# Substitutions in a minibinder against troponin C

The target is troponin C, isoform 3: MSSVDEDLTPEQIAVLQKAFNSFDHQKTGSIPTEMVADILRLMGQPFDKKILEELIEEVDEDKSGRLEFGEFVQLAAKFIVEEDAEAMQKELREAFRLYDKQGNGFIPTTCLKEILKELDDQLTEQELDIMIEEIDSDGSGTVDFDEFMEMMTGE

The starting binder is: SPRPKRLFRRVIEKLIPIFERGDERVRRMARTYRRQYERILRNGDDEEALLMLLLEVLVYYAYTQ

The predicted pose of the binder on its target:
């Protein structure tokens, strides 16, 4: 199994195995590459058709037109992991909104400092100041939610 | 002088286990945070990446309180 399988839970892999097996009727251990889209649709897994076709070409180097389960998992995991990231961003937006009760799109760094103190009472005032200075590099005293989300996405 | 990366790791390493002991929703977030953390450490322990993860886990921690 490749490093992509490390991003999936055993439950997710079991679902993929059942879906793969339902299309591998003769139990050859492989499926035609054109079946991948159908399997993803059966699972209710969203995907970009163009991206899927490009990934299939990369995985099917010998142009056999068939994929083994490990290769299928690699392809499916790409789209499952992207969906999990989108769900995480949604959760963080909700979390940020609860602390930004005025709807200004900011969280005060004094709030973050108090959280750090509560979390770890062994942090010295100097250590807290170092962490806050790194978080608030522009000295605004706030964390802008849009900047925070932009930094997370690398965009 | 202080080493900010060590401080970032210290706090992240304290928070992730707290999330791992949460309910199912929180545990799903914890798995993602742990994978991100491990990826950062494997890819050179970048200070900016640690800071970004630290902010994310702090905001989520405050939300779960």
């Amino acid at each position: 199994m490749s490093s992509v399988d490390e991003d999936l839970t055993p439950e997710q892999i079991a679902v993929l195995q059942k879906a793969f097996n339902s299309f591998d009727h003769q139990k050859t251990g492989s499926i035609p590459t054109e079946m991948v889209a159908d399997i993803l649709r059966l699972m209710g897994q969203p995907f970009d058709k163009k991206i899927l076709e490009e990934l299939i070409e990369e995985v099917d180097e010998d142009k056999s037109g068939r994929l083994e389960f490990g290769e299928f998992v690699q392809l499916a995991a790409k789209f499952i992991v992207e969906e999990d990231a989108e769900a995480m961003q949604k959760e963080l937006r909700e979390a940020f909104r609860l602390y930004d009760k005025q709807g200004n799109g900011f969280i005060p760094t004094t709030c973050l400092k108090e959280i750090l103190k509560e979390l770890d009472d062994q942090l010295t005032e100097q250590e807290l100041d170092i962490m806050i200075e790194e978080i608030d590099s522009d000295g605004s005293g706030t964390v802008d939610f849009d900047e925070f989300m932009e930094m997370m996405t690398g965009e | 002088s202080p080493r900010p990366k060590r401080l970032f790791r210290r706090v992240i390493e304290k928070l992730i286990p707290i999330f791992e002991r949460g309910d199912e929703r929180v545990r799903r977030m914890a798995r993602t945070y742990r994978r991100q953390y491990e990826r950062i450490l494997r890819n050179g322990d970048d200070e900016e990446a640690l800071l970004m993860l630290l902010l994310e886990v702090l905001v989520y921690y405050a939300y779960t309180q």

Every structure and binding outcome described here is a computed prediction, not a measurement.

## Step 1

What do Arg10His and Arg35His do to the starting binder?

The modelled interface deteriorates. His10 hydrogen-bonds to target Asp120, where arginine makes a salt bridge and also touches Leu123. His35 loses the salt bridge to target Asp7. Short, mostly neutral histidine probably suits these acidic patches less well. The start remains the running best.

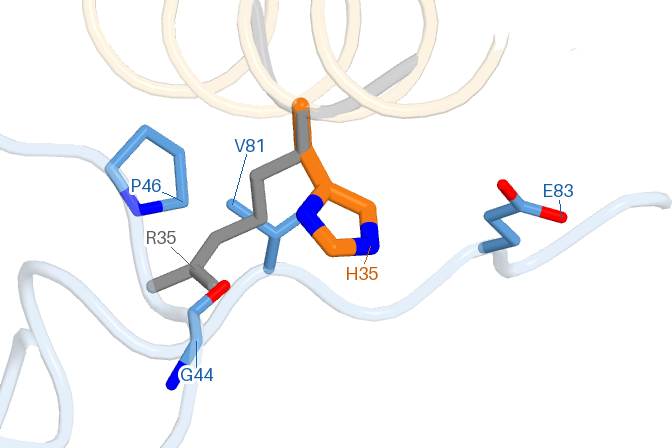
Arg35His near target Val81 and Glu83, with the old binder laid onto the new pose, the old side chain gray, the new one orange and target residues blue. Dashes in these pictures mark polar contacts in a single prediction; only those that persist from model to model count as bonds in the text.

## Step 2

How does the binder fare with Phe8Trp and Glu56Ile?

The calculation disfavors the pair. Trp8 keeps target Met131 and trades Glu134 for Leu116 and Ile135, while Ile56 loses glutamate's contacts with target Leu92 and Phe148. The binder shifts, and its Val11 leaves target Leu116 and Met131, perhaps displaced by the bulky tryptophan.

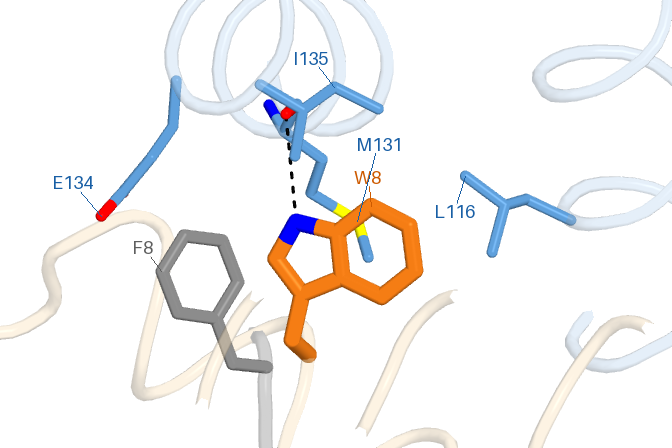
Phe8Trp among target Leu116, Met131, Glu134 and Ile135.

## Step 3

What follows from Thr32Tyr and Val59Ile?

The modelled interface improves, and both enter the running best. Tyr32 adds target Ala85 to the existing Met88 contact. Where Val59 only grazes target Ala95 and Phe96, Ile59 rests against Leu92, Ile107 and Phe148. Binder Arg35 also gains a salt bridge to target Asp84. Either larger side chain may help by covering more nonpolar surface.

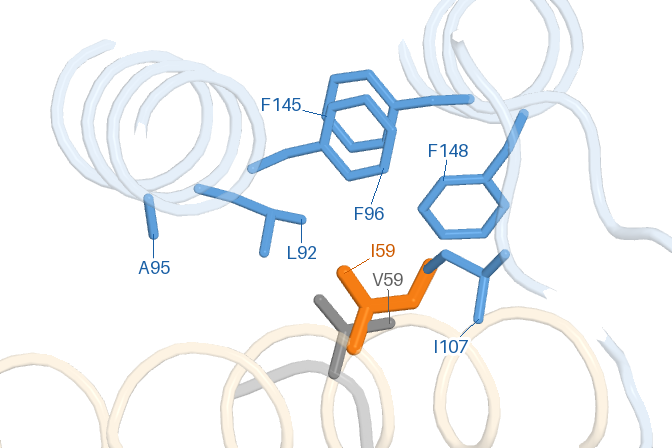
Val59Ile with target Leu92, Phe96, Ile107 and Phe148.

## Step 4

What happens with Glu56Leu and Tyr61Asp?

Binding is predicted to weaken greatly. Leu56 gives up target Leu92, Phe148 and Met152, and the binder shifts. Asp61 keeps target Ile115 and adds Tyr99, but brings a negative charge close to Glu118, which probably repels it.

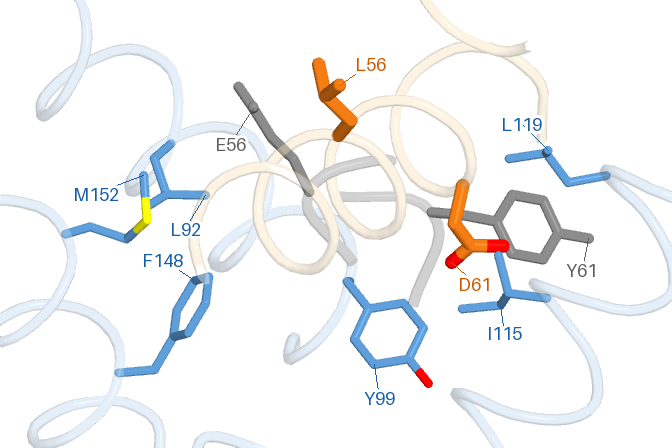
Tyr61Asp and Glu56Leu with target Leu92, Tyr99, Ile115 and Phe148.

## Step 5

How does the model respond to Arg10Trp and Leu51Glu?

It finds this variant far less likely to bind and cannot place it reliably, so its contacts are unknown. The substitutions remove Arg10's salt bridge to target Asp120 and put an acid where Leu51 lies against target Glu134 and Ile135. Lost attraction and new repulsion are both plausible causes.

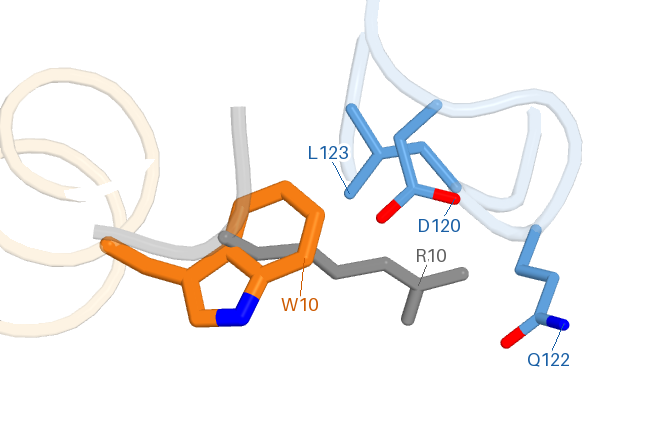
Arg10Trp with target Asp120, Gln122 and Leu123.

## Step 6

What about Leu51Phe with Ile59Glu?

The calculation strongly disfavors them and yields no dependable binding geometry. In the running best, Ile59 sits among target Leu92, Ile107 and Phe148, where burying a charge would probably be costly. Phe51 might also crowd target Glu134 and Ile135, the leucine's neighbors.

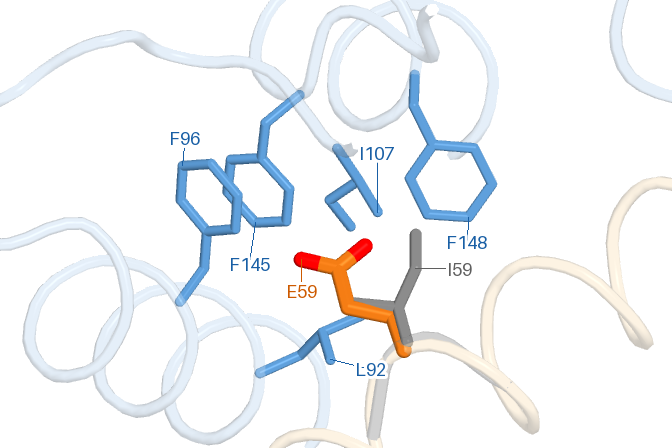
Ile59Glu, laid onto the earlier design's pose, with target Leu92, Ile107 and Phe148.

## Step 7

What is the effect of Val11Lys and Lys14Ser?

Predicted binding falls sharply, and the binder's position becomes uncertain. Val11 lies on target Leu116, Leu119 and Met131, an oily patch that seems ill suited to lysine. Serine at binder position 14 lacks the reach and charge that lysine offers target Asp120.

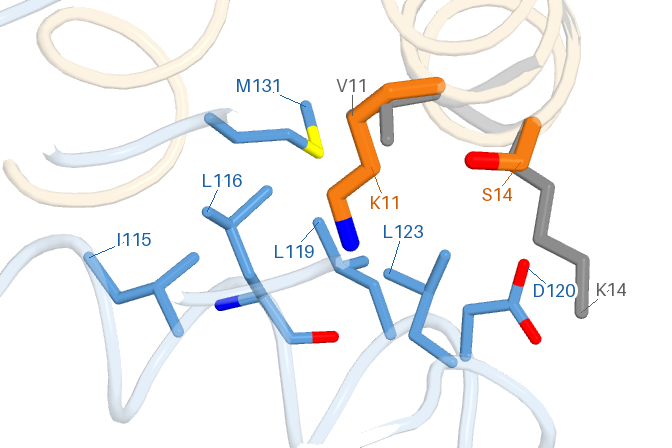
Val11Lys and Lys14Ser, laid onto the earlier design's pose, with target Leu116, Leu119, Asp120 and Met131.

## Step 8

How do Leu7Trp and Arg25Asn compare with the running best?

The modelled interface deteriorates markedly. Trp7 keeps target Glu127, Ile130 and Met131 and adds Leu123, but binder Pro4, Arg10 and Val11 each lose a contact, which suggests crowding. Asn25 drops the salt bridge to target Glu91, although binder Arg28 takes up that partner.

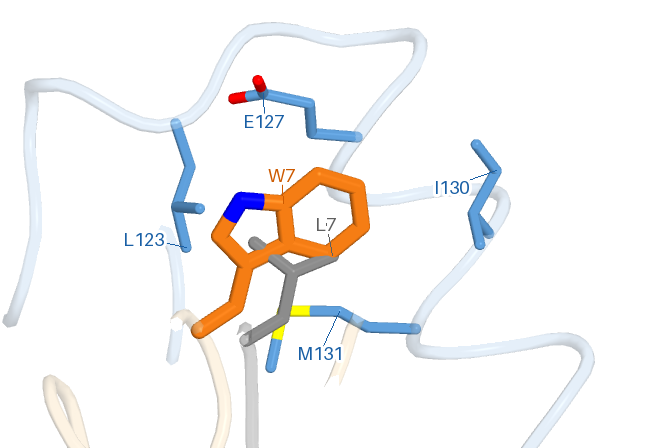
Leu7Trp against target Leu123, Glu127, Ile130 and Met131.

## Step 9

What comes of Tyr33Phe and Glu38Arg?

They are predicted to strengthen binding and are carried forward. Neither old residue touches the target consistently in the running best. Phe33, lacking the hydroxyl, meets nonpolar target Leu92. Arg38 makes a salt bridge to target Glu6 and a hydrogen bond to its backbone, and binder Arg42 pairs with the same glutamate. Either substitution could account for the gain.

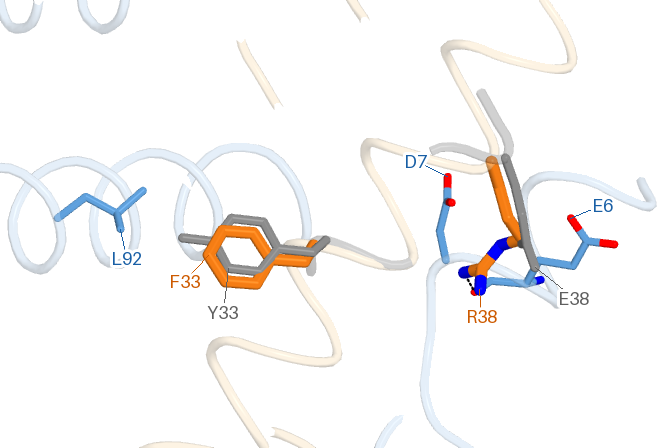
Glu38Arg and Tyr33Phe with target Glu6, Asp7 and Leu92.

## Step 10

Where do Arg25Tyr and Ala62Asn leave the design?

It is less likely to bind, by the model. Tyr25 loses arginine's salt bridge to target Glu91 and finds no lasting partner. Asn62 keeps target Tyr99 and adds Ile115, though a polar amide may be a poor match for that surface.

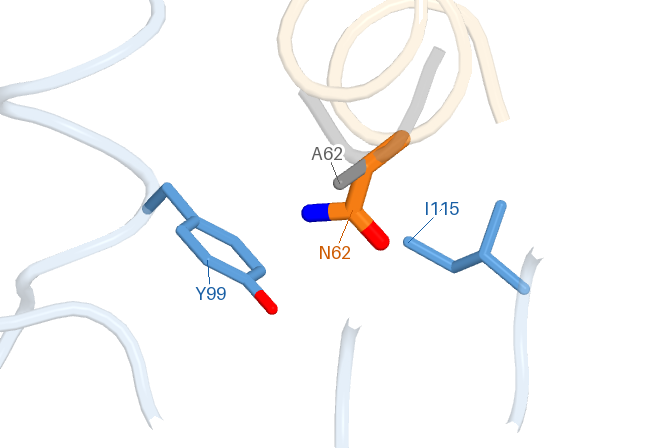
Ala62Asn beside target Tyr99 and Ile115.

## Step 11

What do Leu7Arg and Met29Tyr change?

They are heavily disfavored by the calculation. Arg7 still touches target Glu127 and Met131 but loses Ile130. Tyr29 keeps target Met88 and hydrogen-bonds to Glu91, yet lacks methionine's contact with Leu92. Thinner nonpolar packing at both sites may be responsible.

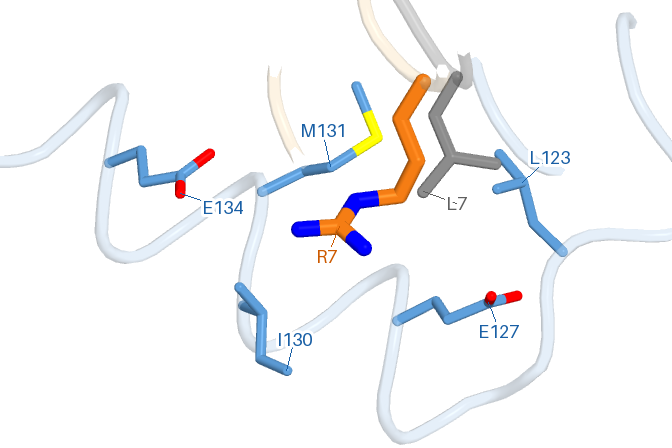
Leu7Arg with target Glu127, Ile130 and Met131.

## Step 12

How does the binder fare with Leu15Ala and Leu58Ala?

The calculation favors the pair, and both join the running best. Ala15 retains target Leu119, while Ala58 loses Leu116 and only brushes Leu112, Ile115 and Leu119. Those contacts alone do not explain the gain.

Smaller side chains may let the neighbors settle differently: binder Phe8 reaches target Ile135, binder Val11 trades target Leu116 for Leu119, and binder Arg10 gains a salt bridge to target Glu127.

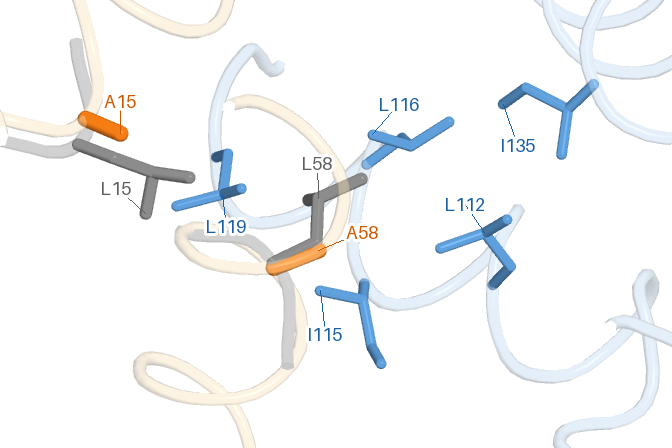
Leu58Ala and Leu15Ala with target Leu112, Ile115, Leu116 and Leu119.

## Step 13

What happens with Arg35Leu and Ala62Leu?

Binding is predicted to weaken. Leu35 keeps target Asp7 but loses Val81 and the salt bridge to Asp84, and binder Arg38 loses its hydrogen bond to the backbone of target Glu6. Leu62 meets target Tyr99 and Ile115 just as alanine does, so the lost polar contacts are a plausible cause.

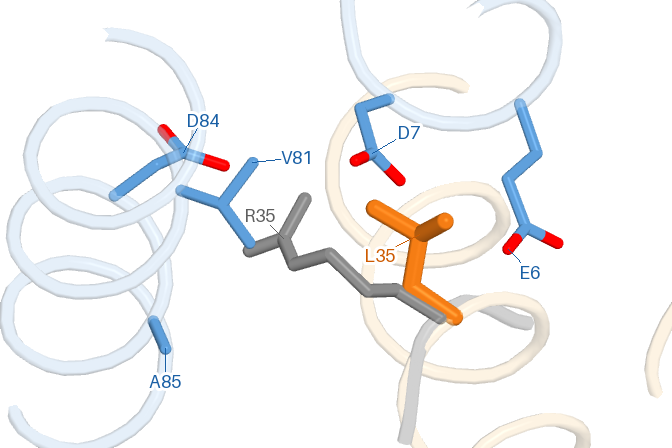
Arg35Leu with target Glu6, Asp7, Val81 and Asp84.

## Step 14

What follows from Lys14Met and Glu56Ile?

The model makes binding much less likely and gives no trustworthy arrangement of the complex. Methionine cannot reproduce Lys14's salt bridge to target Asp120 or its hydrogen bond to Gln122. Branched isoleucine may also fit poorly where Glu56 lies along target Leu92 and Met152.

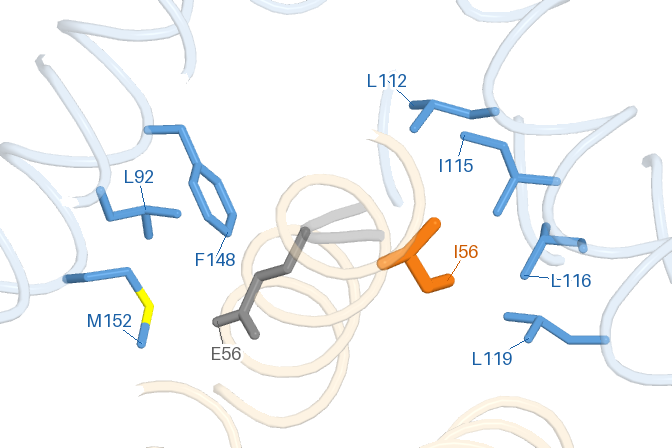
Glu56Ile with target Leu92, Phe148 and Met152.

## Step 15

What is the effect of Arg25Pro and Glu56Leu?

The modelled interface deteriorates severely. Pro25 scarcely reaches target Glu91, arginine's salt-bridge partner, and may distort the binder's second helix. Leu56 holds neither target Leu92 nor Met152. The binder shifts, with its Arg28 moving from target Asp84 to Glu91.

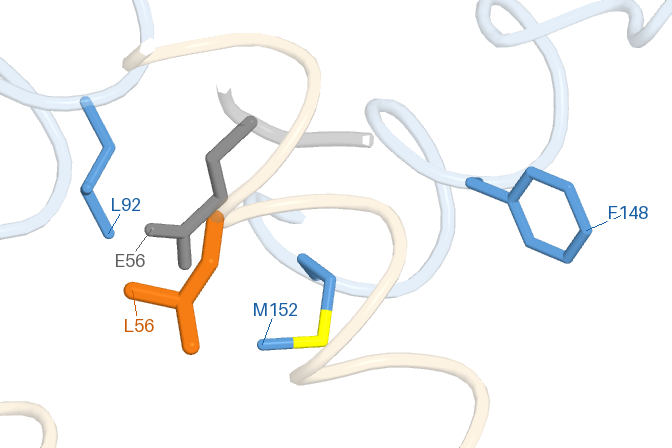
Glu56Leu near target Leu92, Phe148 and Met152.

## Step 16

How do Leu7Ile and Ile59Val compare with the running best?

Predicted binding is essentially unchanged, and neither is kept. Ile7 touches target Glu127, Ile130 and Met131, as leucine does. Val59 keeps target Phe96 and exchanges Ile107 for Phe145. Similar aliphatic side chains seem tolerated here, which cautions against crediting Ile59 alone in step 3.

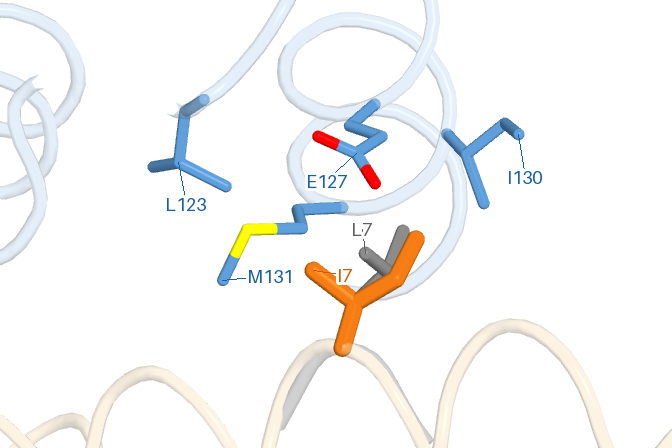
Leu7Ile with target Leu123, Glu127, Ile130 and Met131.

## Which design ranks highest?

The step 12 design does, and it is predicted to bind far better than the start. It carries Leu15Ala, Thr32Tyr, Tyr33Phe, Glu38Arg, Leu58Ala and Val59Ile.

Its sequence is: SPRPKRLFRRVIEKAIPIFERGDERVRRMARYFRRQYRRILRNGDDEEALLMLLLEVAIYYAYTQ

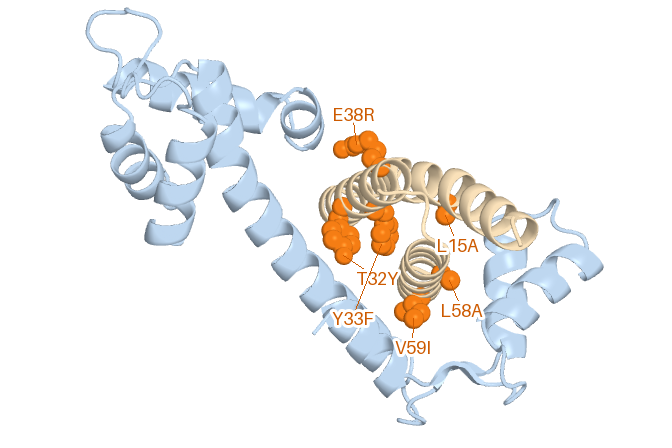
The final complex, with the target pale blue, the binder pale orange and side chains that differ from the start as orange spheres.

## What does this target want from a binder?

The predictions favor a nonpolar center bordered by positive charges. Because every substitution comes paired with another, preferences at single positions are inferences.

In the center, they favor aliphatic binder residues at 7 and 11 against target Met131, at 51 against target Ile135, and at 59 against target Phe96. Binder Met29, Tyr32 and Phe33 cover the patch around target Met88 and Leu92. Bigger is not always better: alanines at binder 15 and 58 are together preferred to leucines, and neither variant enlarging binder Ala62 is favored.

At the border, they favor long, basic binder side chains. Arg10 and Lys14 pair with target Asp120, Arg25 with target Glu91, Arg35 with target Asp84, and Arg38 with target Glu6 and Asp7.

The calculation disfavors variants that replace the basic residues at binder 10, 14, 25 or 35, put charge at 7, 11, 51 or 59, place tryptophan at 7 or 8, or set an acid at 61, near target Glu118. Every variant replacing binder Glu56 with leucine or isoleucine also ranks lower, so the predictions favor keeping that glutamate despite its nonpolar neighbors.